The binder covers a mostly helical surface of a nuclear transport factor 2 family protein from a Euryarchaeota archaeon, where exposed aliphatic side chains lie among polar and charged residues and a short loop. The binder is a 69-residue miniprotein with three helices.

Target sequence: MGSTGGSAPLRAEEVVRRFYDFLARGRLVDALNLFTTDARLRDASGRESAGIRAITSSLLTYRVPQDIAVEEMEPEDGEIRATIRSPGGRSVGRFSVARGRIKSLRMERA

Starting binder sequence: SIEEELDAYFKEKEKVMSPEELVEFVKESIRSAEEFKEDNKDDEELVEFLEEILRYLRRKLAYYKKKLQ

Backbone model:
């Protein structure tokens, strides 16, 4: 079921852009609110986190720097592949977004 | 623990933000967490987690506000 009386869900590309903008600004709670409550995150080491508590720990441990930025976004096999510049170089995030919320995120090294 | 992870996170923020900036940063984080909690009030596990986060943030707010005096 969709939102009762709410506005239309954000497009997937905008959700991804907001996620990284919130992370770059240190707005961790706002970034978390972009996930579904049962979302999954897979970090670059292959470790999975399910649900908001585990995802929070993963993002805090990720040590999000002030200067991460989305350089490209491409649709790919029903997901969005985002290329991100970070202090260690470039990396990739693969987002599955449904009804304006992140269902899954897989982080990969570029 | 989440508290230890948050301590490390804020230690890094203190390297680049003034106490005045940290007060506003924490206030906004509290506002966002309260909204997230209200939007999901029927999810008891999430509410409990967000209350842990809010307790931490309120301590941080008081700490940074005291540095302004």
């Amino acid at each position: 079921m969709g939102s009762t009386g709410g506005s239309a869900p954000l497009r997937a590309e905008e959700v991804v852009r907001r996620f990284y903008d919130f992370l770059a600004r240190g707005r961790l709670v706002d970034a978390l609110n972009l996930f579904t409550t049962d979302a999954r995150l897979r970090d670059a080491s292959g470790r999975e986190s399910a649900g908001i508590r585990a995802i929070t720990s993963s993002l805090l441990t990720y040590r999000v720097p002030q200067d991460i930025a989305v350089e490209e976004m491409e649709p790919e096999d029903g997901e969005i592949r985002a290329t991100i510049r970070s202090p260690g170089g470039r990396s990739v995030g693969r987002f599955s977004v449904a009804r304006g919320r992140i269902k899954s995120l897989r982080m990969e090294r570029a | 623990s989440i508290e230890e992870e948050l301590d490390a996170y804020f230690k890094e923020k203190e390297k680049v933000m003034s106490p005045e900036e940290l007060v506003e940063f924490v206030k906004e984080s509290i506002r966002s967490a309260e909204e997230f909690k209200e939007d999901n009030k029927d999810d008891e596990e999430l509410v409990e987690f967000l209350e842990e986060i809010l307790r931490y943030l309120r301590r941080k707010l008081a700490y940074y506000k005291k540095k302004l005096q």

All structures and changes in binding described here are computational predictions, and none has been checked by measurement.

In the starting model, binder helix 1 lies against target S57 and L60 and reaches the loop at G26. Helix 2 runs along the target from that loop to N33, and helix 3 covers target I52, R53 and T56. Each candidate is compared with the parent sequence, meaning the best design so far, and substituted positions always belong to the binder.

The first candidate, E to G at position 52, is likely to bind the target less avidly than the parent sequence. Binder E52 forms a salt bridge with target R53, whereas glycine makes no lasting contact. Loss of the charge pair is a plausible cause, and glycine may also loosen helix 3. The substitution is dropped.

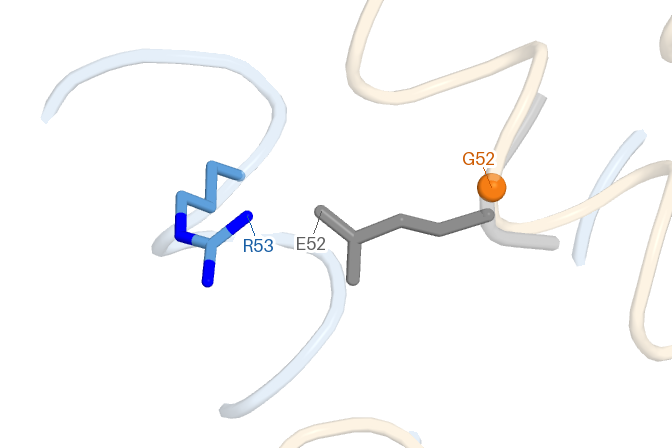
E to G at position 52 beside target R53, with the old side chain gray, the new one orange and target residues blue, as in all close-ups. Only one of the repeated predictions is pictured each time, with dashes for its possible hydrogen bonds; the description keeps to bonds found in a majority of the models.

With A to F at position 33, engagement with the target likely fades sharply. The alanine on helix 2 only grazes target V29. The phenylalanine rests against target V29 and L32, but binder F36 loses its own contact with L32, which suggests that the added ring crowds its neighbor. The parent sequence stands.

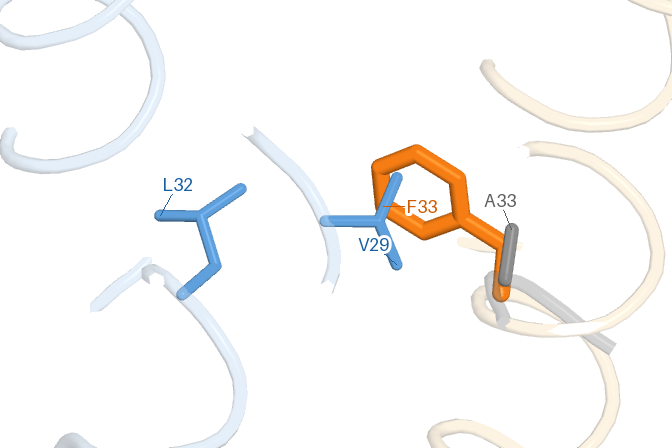
A to F at position 33, with target V29 and L32.

With E to F at position 5 installed, the design is predicted to prove a far inferior binder. The glutamate lies against target S57 and hydrogen bonds to it, while the ring leaves S57 for target L60. The new hydrophobic contact apparently cannot replace what is lost, and E5 is retained.

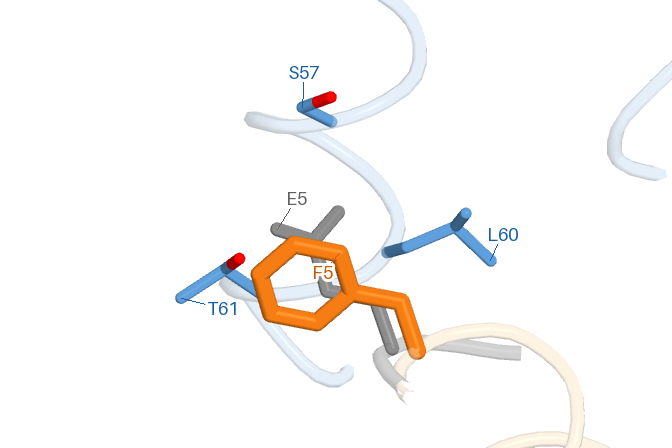
E to F at position 5, with target S57, L60 and T61.

If the binder receives S to V at position 32 and F to D at position 49, it is expected to bind much less strongly. In the parent sequence, S32 touches target V29 and hydrogen bonds to D30, while F49 covers target I52, R53 and T56. The candidate cannot be placed reliably on the target and is discarded. Removing a hydroxyl or putting a charge on a partly hydrophobic patch could each be responsible.

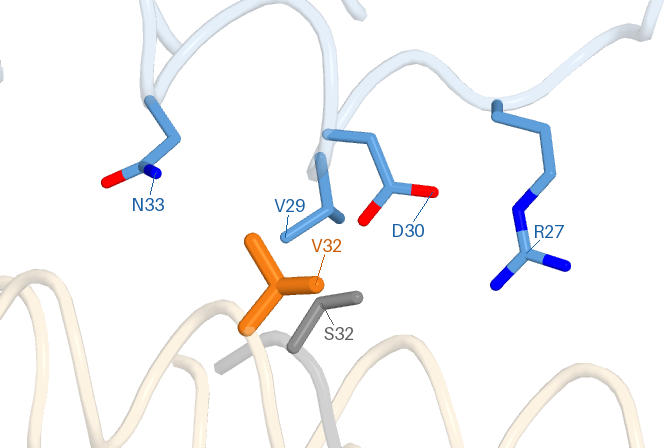
S to V at position 32, with target R27, V29, D30 and N33.

The candidate combining E to G at position 12 with F to I at position 49 is likely to bind far less avidly. Binder E12 originally leans on target R63, and F49 spans the patch around target I52. No dependable arrangement emerges for the new complex. Glycine may weaken helix 1 and isoleucine may cover less surface than the ring, but the effects cannot be separated. Neither is kept.

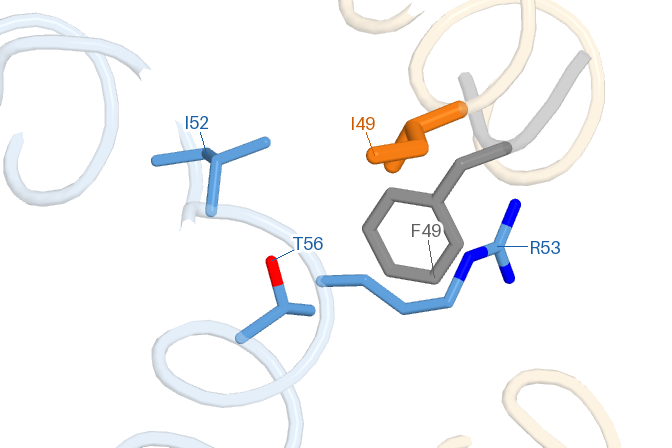
F to I at position 49, with target I52, R53 and T56.

For E to S at position 5, engagement likely falls off steeply. Although serine can form hydrogen bonds, it does not reproduce the glutamate's bond to target S57 and touches L60 instead. It may simply be too short, and the parent sequence is unchanged.

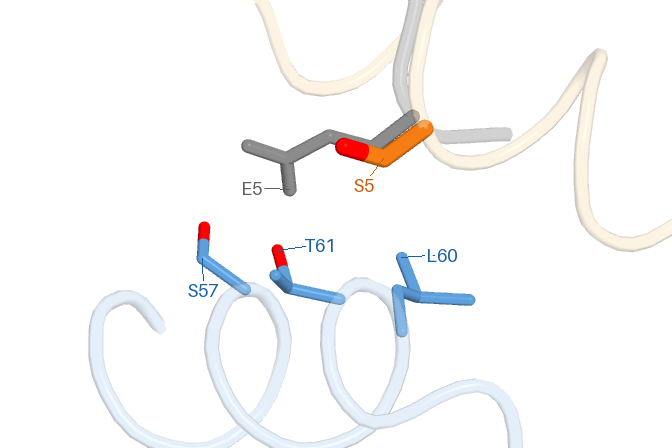
E to S at position 5, with target S57, L60 and T61.

Installing Y to Q at position 9 is predicted to give a much poorer binder. The tyrosine hydrogen bonds to the backbone of target G26 and sits against L60, bridging the loop and a helix. With glutamine the binding mode is uncertain, which suggests that this parent sequence depends on the bridge. Y9 stays.

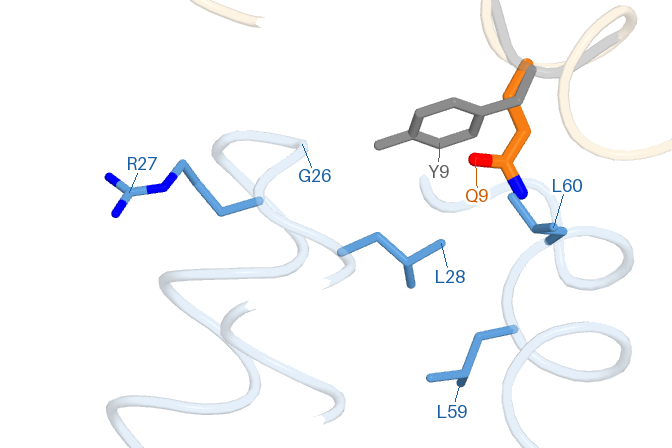
Y to Q at position 9, laid onto the earlier design's pose, with target G26, R27, L28, L59 and L60.

Edited by E to V at position 5, the binder is expected to bind much less strongly. Valine meets target L60 but gives up the contacts with S57, and binder E28 no longer lies against target R27. As with phenylalanine and serine, contact with L60 alone seems insufficient, and the substitution is set aside.

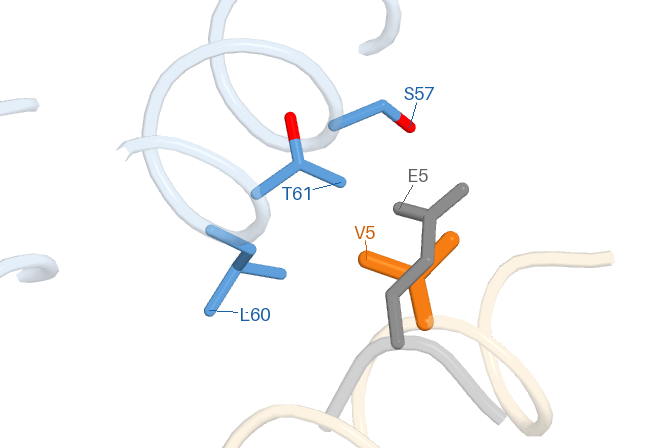
E to V at position 5, with target S57, L60 and T61.

The candidate with F to M at position 36 is likely to bind about as well as the parent sequence. Methionine preserves the ring's contacts with target N33 and I52 but not with L32. A flexible hydrophobic chain thus appears an adequate stand-in, although without a gain it is not adopted.

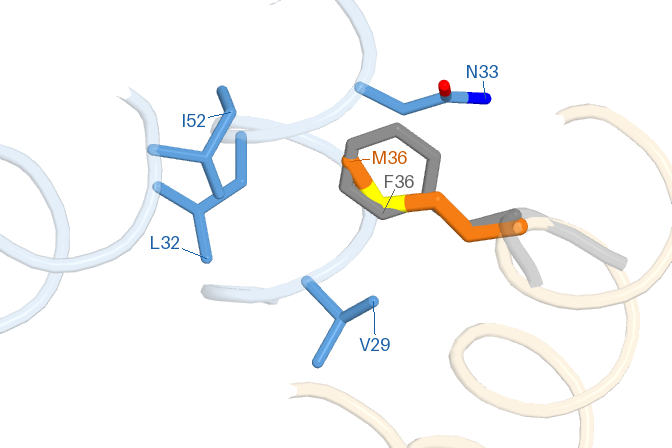
F to M at position 36, with target V29, L32, N33 and I52.

With E to L at position 5 and F to W at position 36, engagement likely intensifies. Leucine forfeits the hydrogen bond to target S57 but, unlike the earlier replacements, stays against that residue while also reaching L60. Tryptophan keeps the contacts with target L32, N33 and I52, extends to V29 and adds a hydrogen bond to N33, which phenylalanine has no side-chain donor to make. Elsewhere, binder I2 gains contact with target L60, and binder E28 loses its packing against R27. Neither substitution is tested alone, so the credit belongs to the pair, and this candidate becomes the parent sequence.

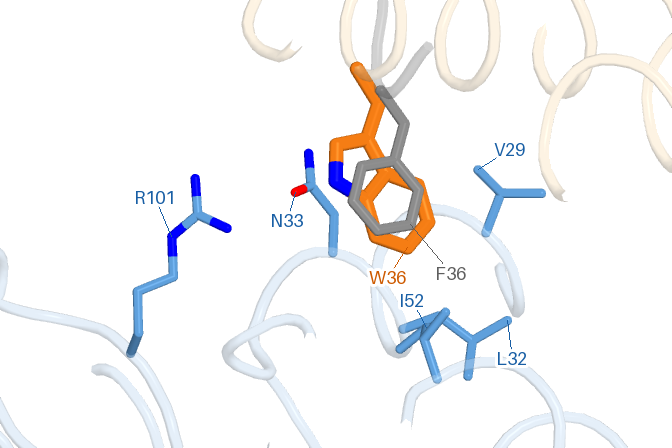
F to W at position 36, with target V29, L32, N33, I52 and R101.

With F to V at position 49 and E to L at position 52 in place, the design is predicted to be markedly inferior. Valine still touches target R53 but loses I52 and T56, and leucine only brushes R53 where the glutamate formed a salt bridge. Binder I2 also leaves target L60. Helix 3 appears to lose hydrophobic coverage and charge pairing together, and the pair is rejected.

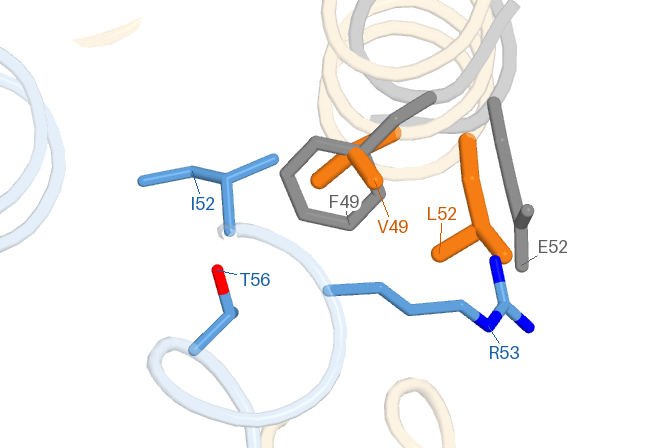
F to V at position 49 and E to L at position 52, with target I52, R53 and T56.

If given W to K at position 36 and E to R at position 52, the binder is expected to bind far less strongly. Lysine retains contact with target N33 and I52 and hydrogen bonds to the backbone of target F35, but it loses V29, L32 and the bond to N33, and brings a positive charge near target R101. Arginine finds no stable partner in place of the salt bridge to target R53. Both changes plausibly suit this arginine-bearing surface poorly, and neither is carried forward.

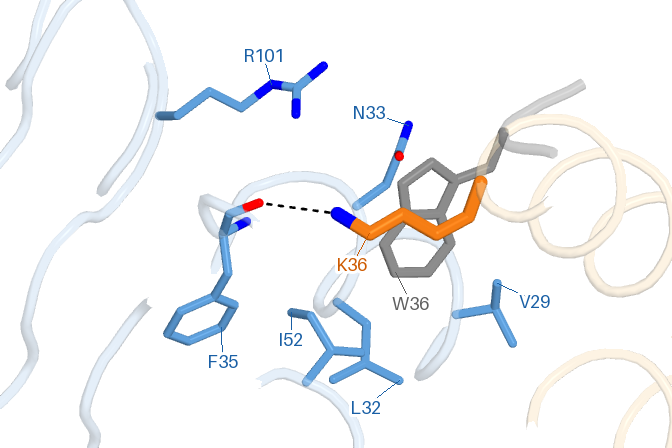
W to K at position 36, with target V29, L32, N33, F35, I52 and R101.

The candidate with K to Q at position 13 is likely to bind about as avidly as the parent sequence. The lysine merely skims target R25 and G26, and glutamine has no persistent contact, although binder E28 settles back against target R27. The position appears peripheral, and K13 remains.

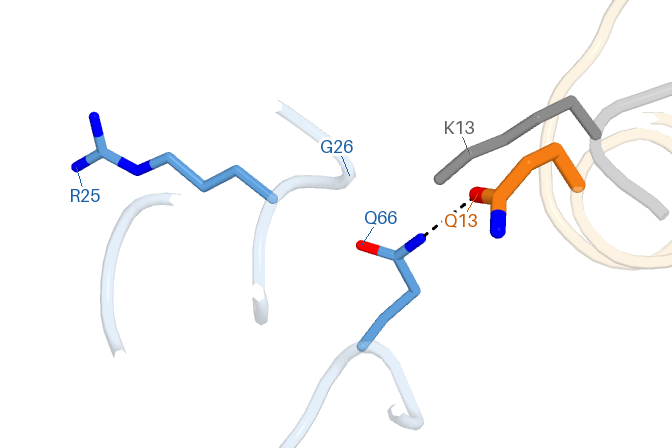
K to Q at position 13, with target R25, G26 and Q66.

After E to W at position 28, engagement likely remains steady. The glutamate forms a salt bridge with target R27 but also sits near the like-charged D30. Tryptophan lies against R27 and hydrogen bonds to D30. The new contacts and the relief of repulsion may offset the lost salt bridge, and the parent sequence keeps E28.

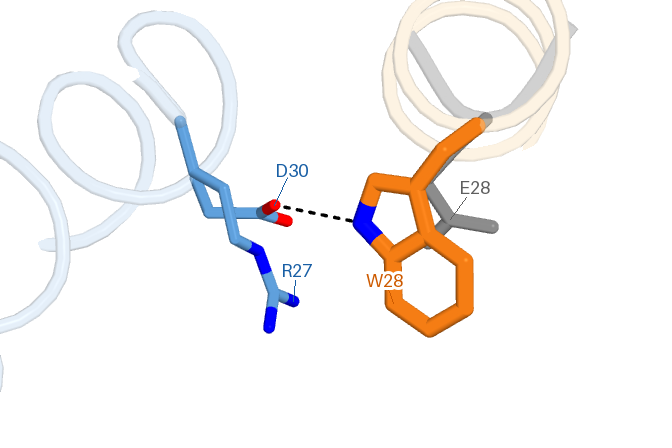
E to W at position 28, with target R27 and D30.

With F to L at position 25 installed, the design is predicted to prove a superior binder. Phenylalanine contacts target G26, whereas leucine contacts both G26 and R27. The smaller, branched side chain may follow the contour of the loop more closely than a flat ring. This candidate, which also carries L5 and W36, becomes the parent sequence.

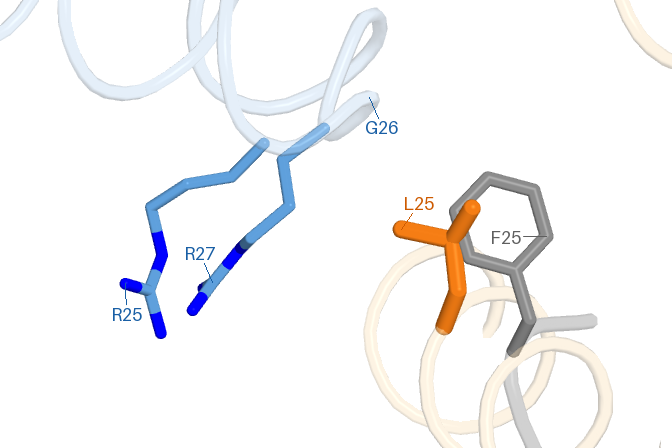
F to L at position 25, with target R25, G26 and R27.

Edited by Y to V at position 9 and F to Q at position 49, the binder is expected to bind much more weakly. The pair removes the ring that links target G26 to L60 and the ring that covers target I52, R53 and T56. The modelled complex is too uncertain to show new contacts or to apportion the loss, and both substitutions are dropped.

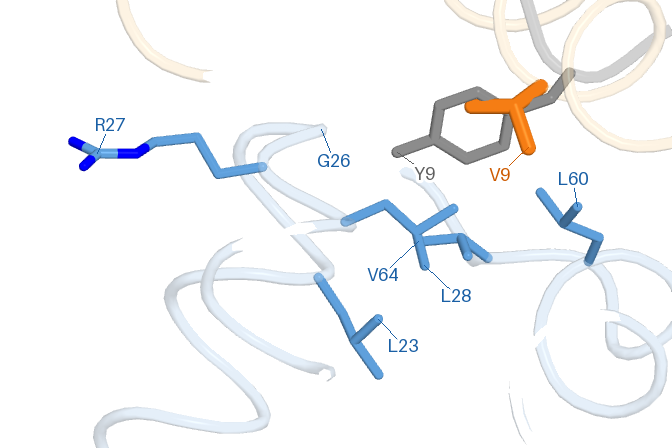
Y to V at position 9, laid onto the earlier design's pose, with target L23, G26, R27, L28, L60 and V64.

Made in the current parent sequence, Y to Q at position 9 likely leaves binding about the same. Glutamine loses the hydrogen bond to target G26 but stays against L60. Meanwhile, binder K13 hydrogen bonds to the backbone of target A24, binder A33 closes onto target V29, and binder I2 shifts from target T56 to S57. These adjustments, along with the substitutions adopted since, may cushion a change that is very costly in the starting design. Y9 is retained.

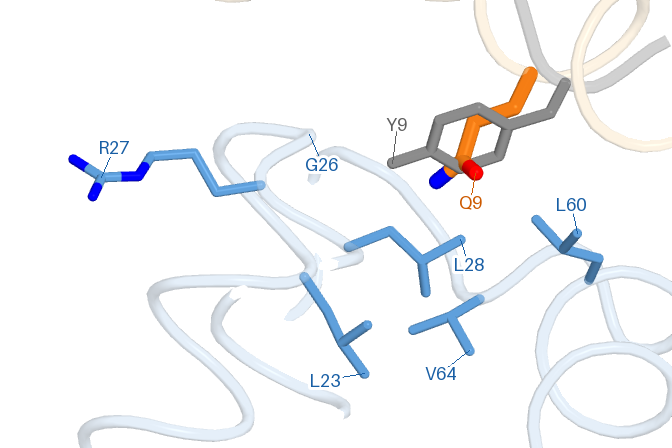
Y to Q at position 9, with target L23, G26, R27, L28, L60 and V64.

With L to Y at position 46 and I to V at position 53, engagement likely fades greatly. Binder L46 and I53 make only glancing contact with target T37 and V29, respectively, and the candidate has no reliable placement. Such marginal contacts do not explain the loss, although disturbed packing within the binder is possible. The parent sequence stands.

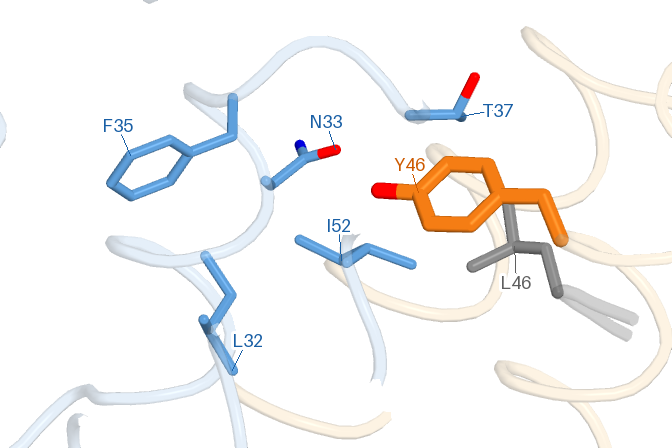
L to Y at position 46, with target L32, N33, F35, T37 and I52.

The best design overall carries E to L at position 5, F to L at position 25 and F to W at position 36. It is predicted to bind far better than the starting design, and its interface is modelled with confidence.

Final binder sequence: SIEELLDAYFKEKEKVMSPEELVELVKESIRSAEEWKEDNKDDEELVEFLEEILRYLRRKLAYYKKKLQ

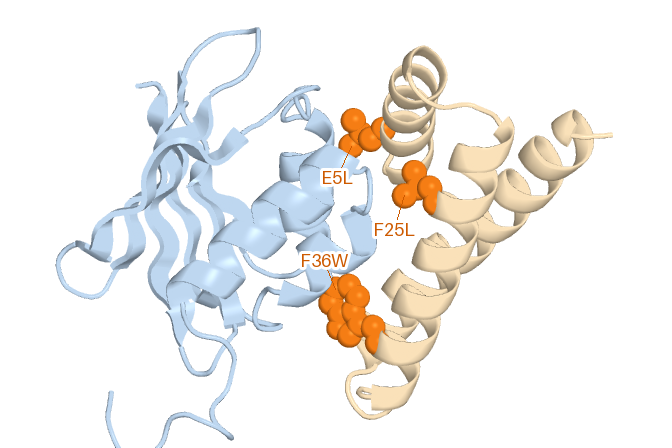
The whole final complex, with the target pale blue, the binder pale orange and side chains that differ from the start as orange spheres.

For this target, the predictions favor hydrophobic contacts from all three binder helices, supported by well-placed polar groups. On helix 1, I2, L5, L6 and Y9 gather around target L60. Position 5 appears to need a side chain that stays against target S57, as glutamate and leucine do and phenylalanine, serine and valine do not. Tyrosine is the safer choice at position 9 because it also bonds to the target G26 backbone, although the improved design tolerates glutamine.

On helix 2, the models favor leucine at position 25 against target G26 and R27, and a large hydrophobic residue at position 36, where tryptophan does best in combination with L5. Binder S32 hydrogen bonds to target D30, and position 28 accepts glutamate or tryptophan beside target R27. On helix 3, they favor phenylalanine at position 49 over target I52, R53 and T56, and glutamate at position 52 opposite target R53. Every candidate lacking F49 is predicted to bind far worse, although each carries a second substitution. The predictions argue against a bulky ring at position 33 and, on the weaker evidence of paired substitutions, against positive charges at positions 36 and 52 or changing L46 and I53 together.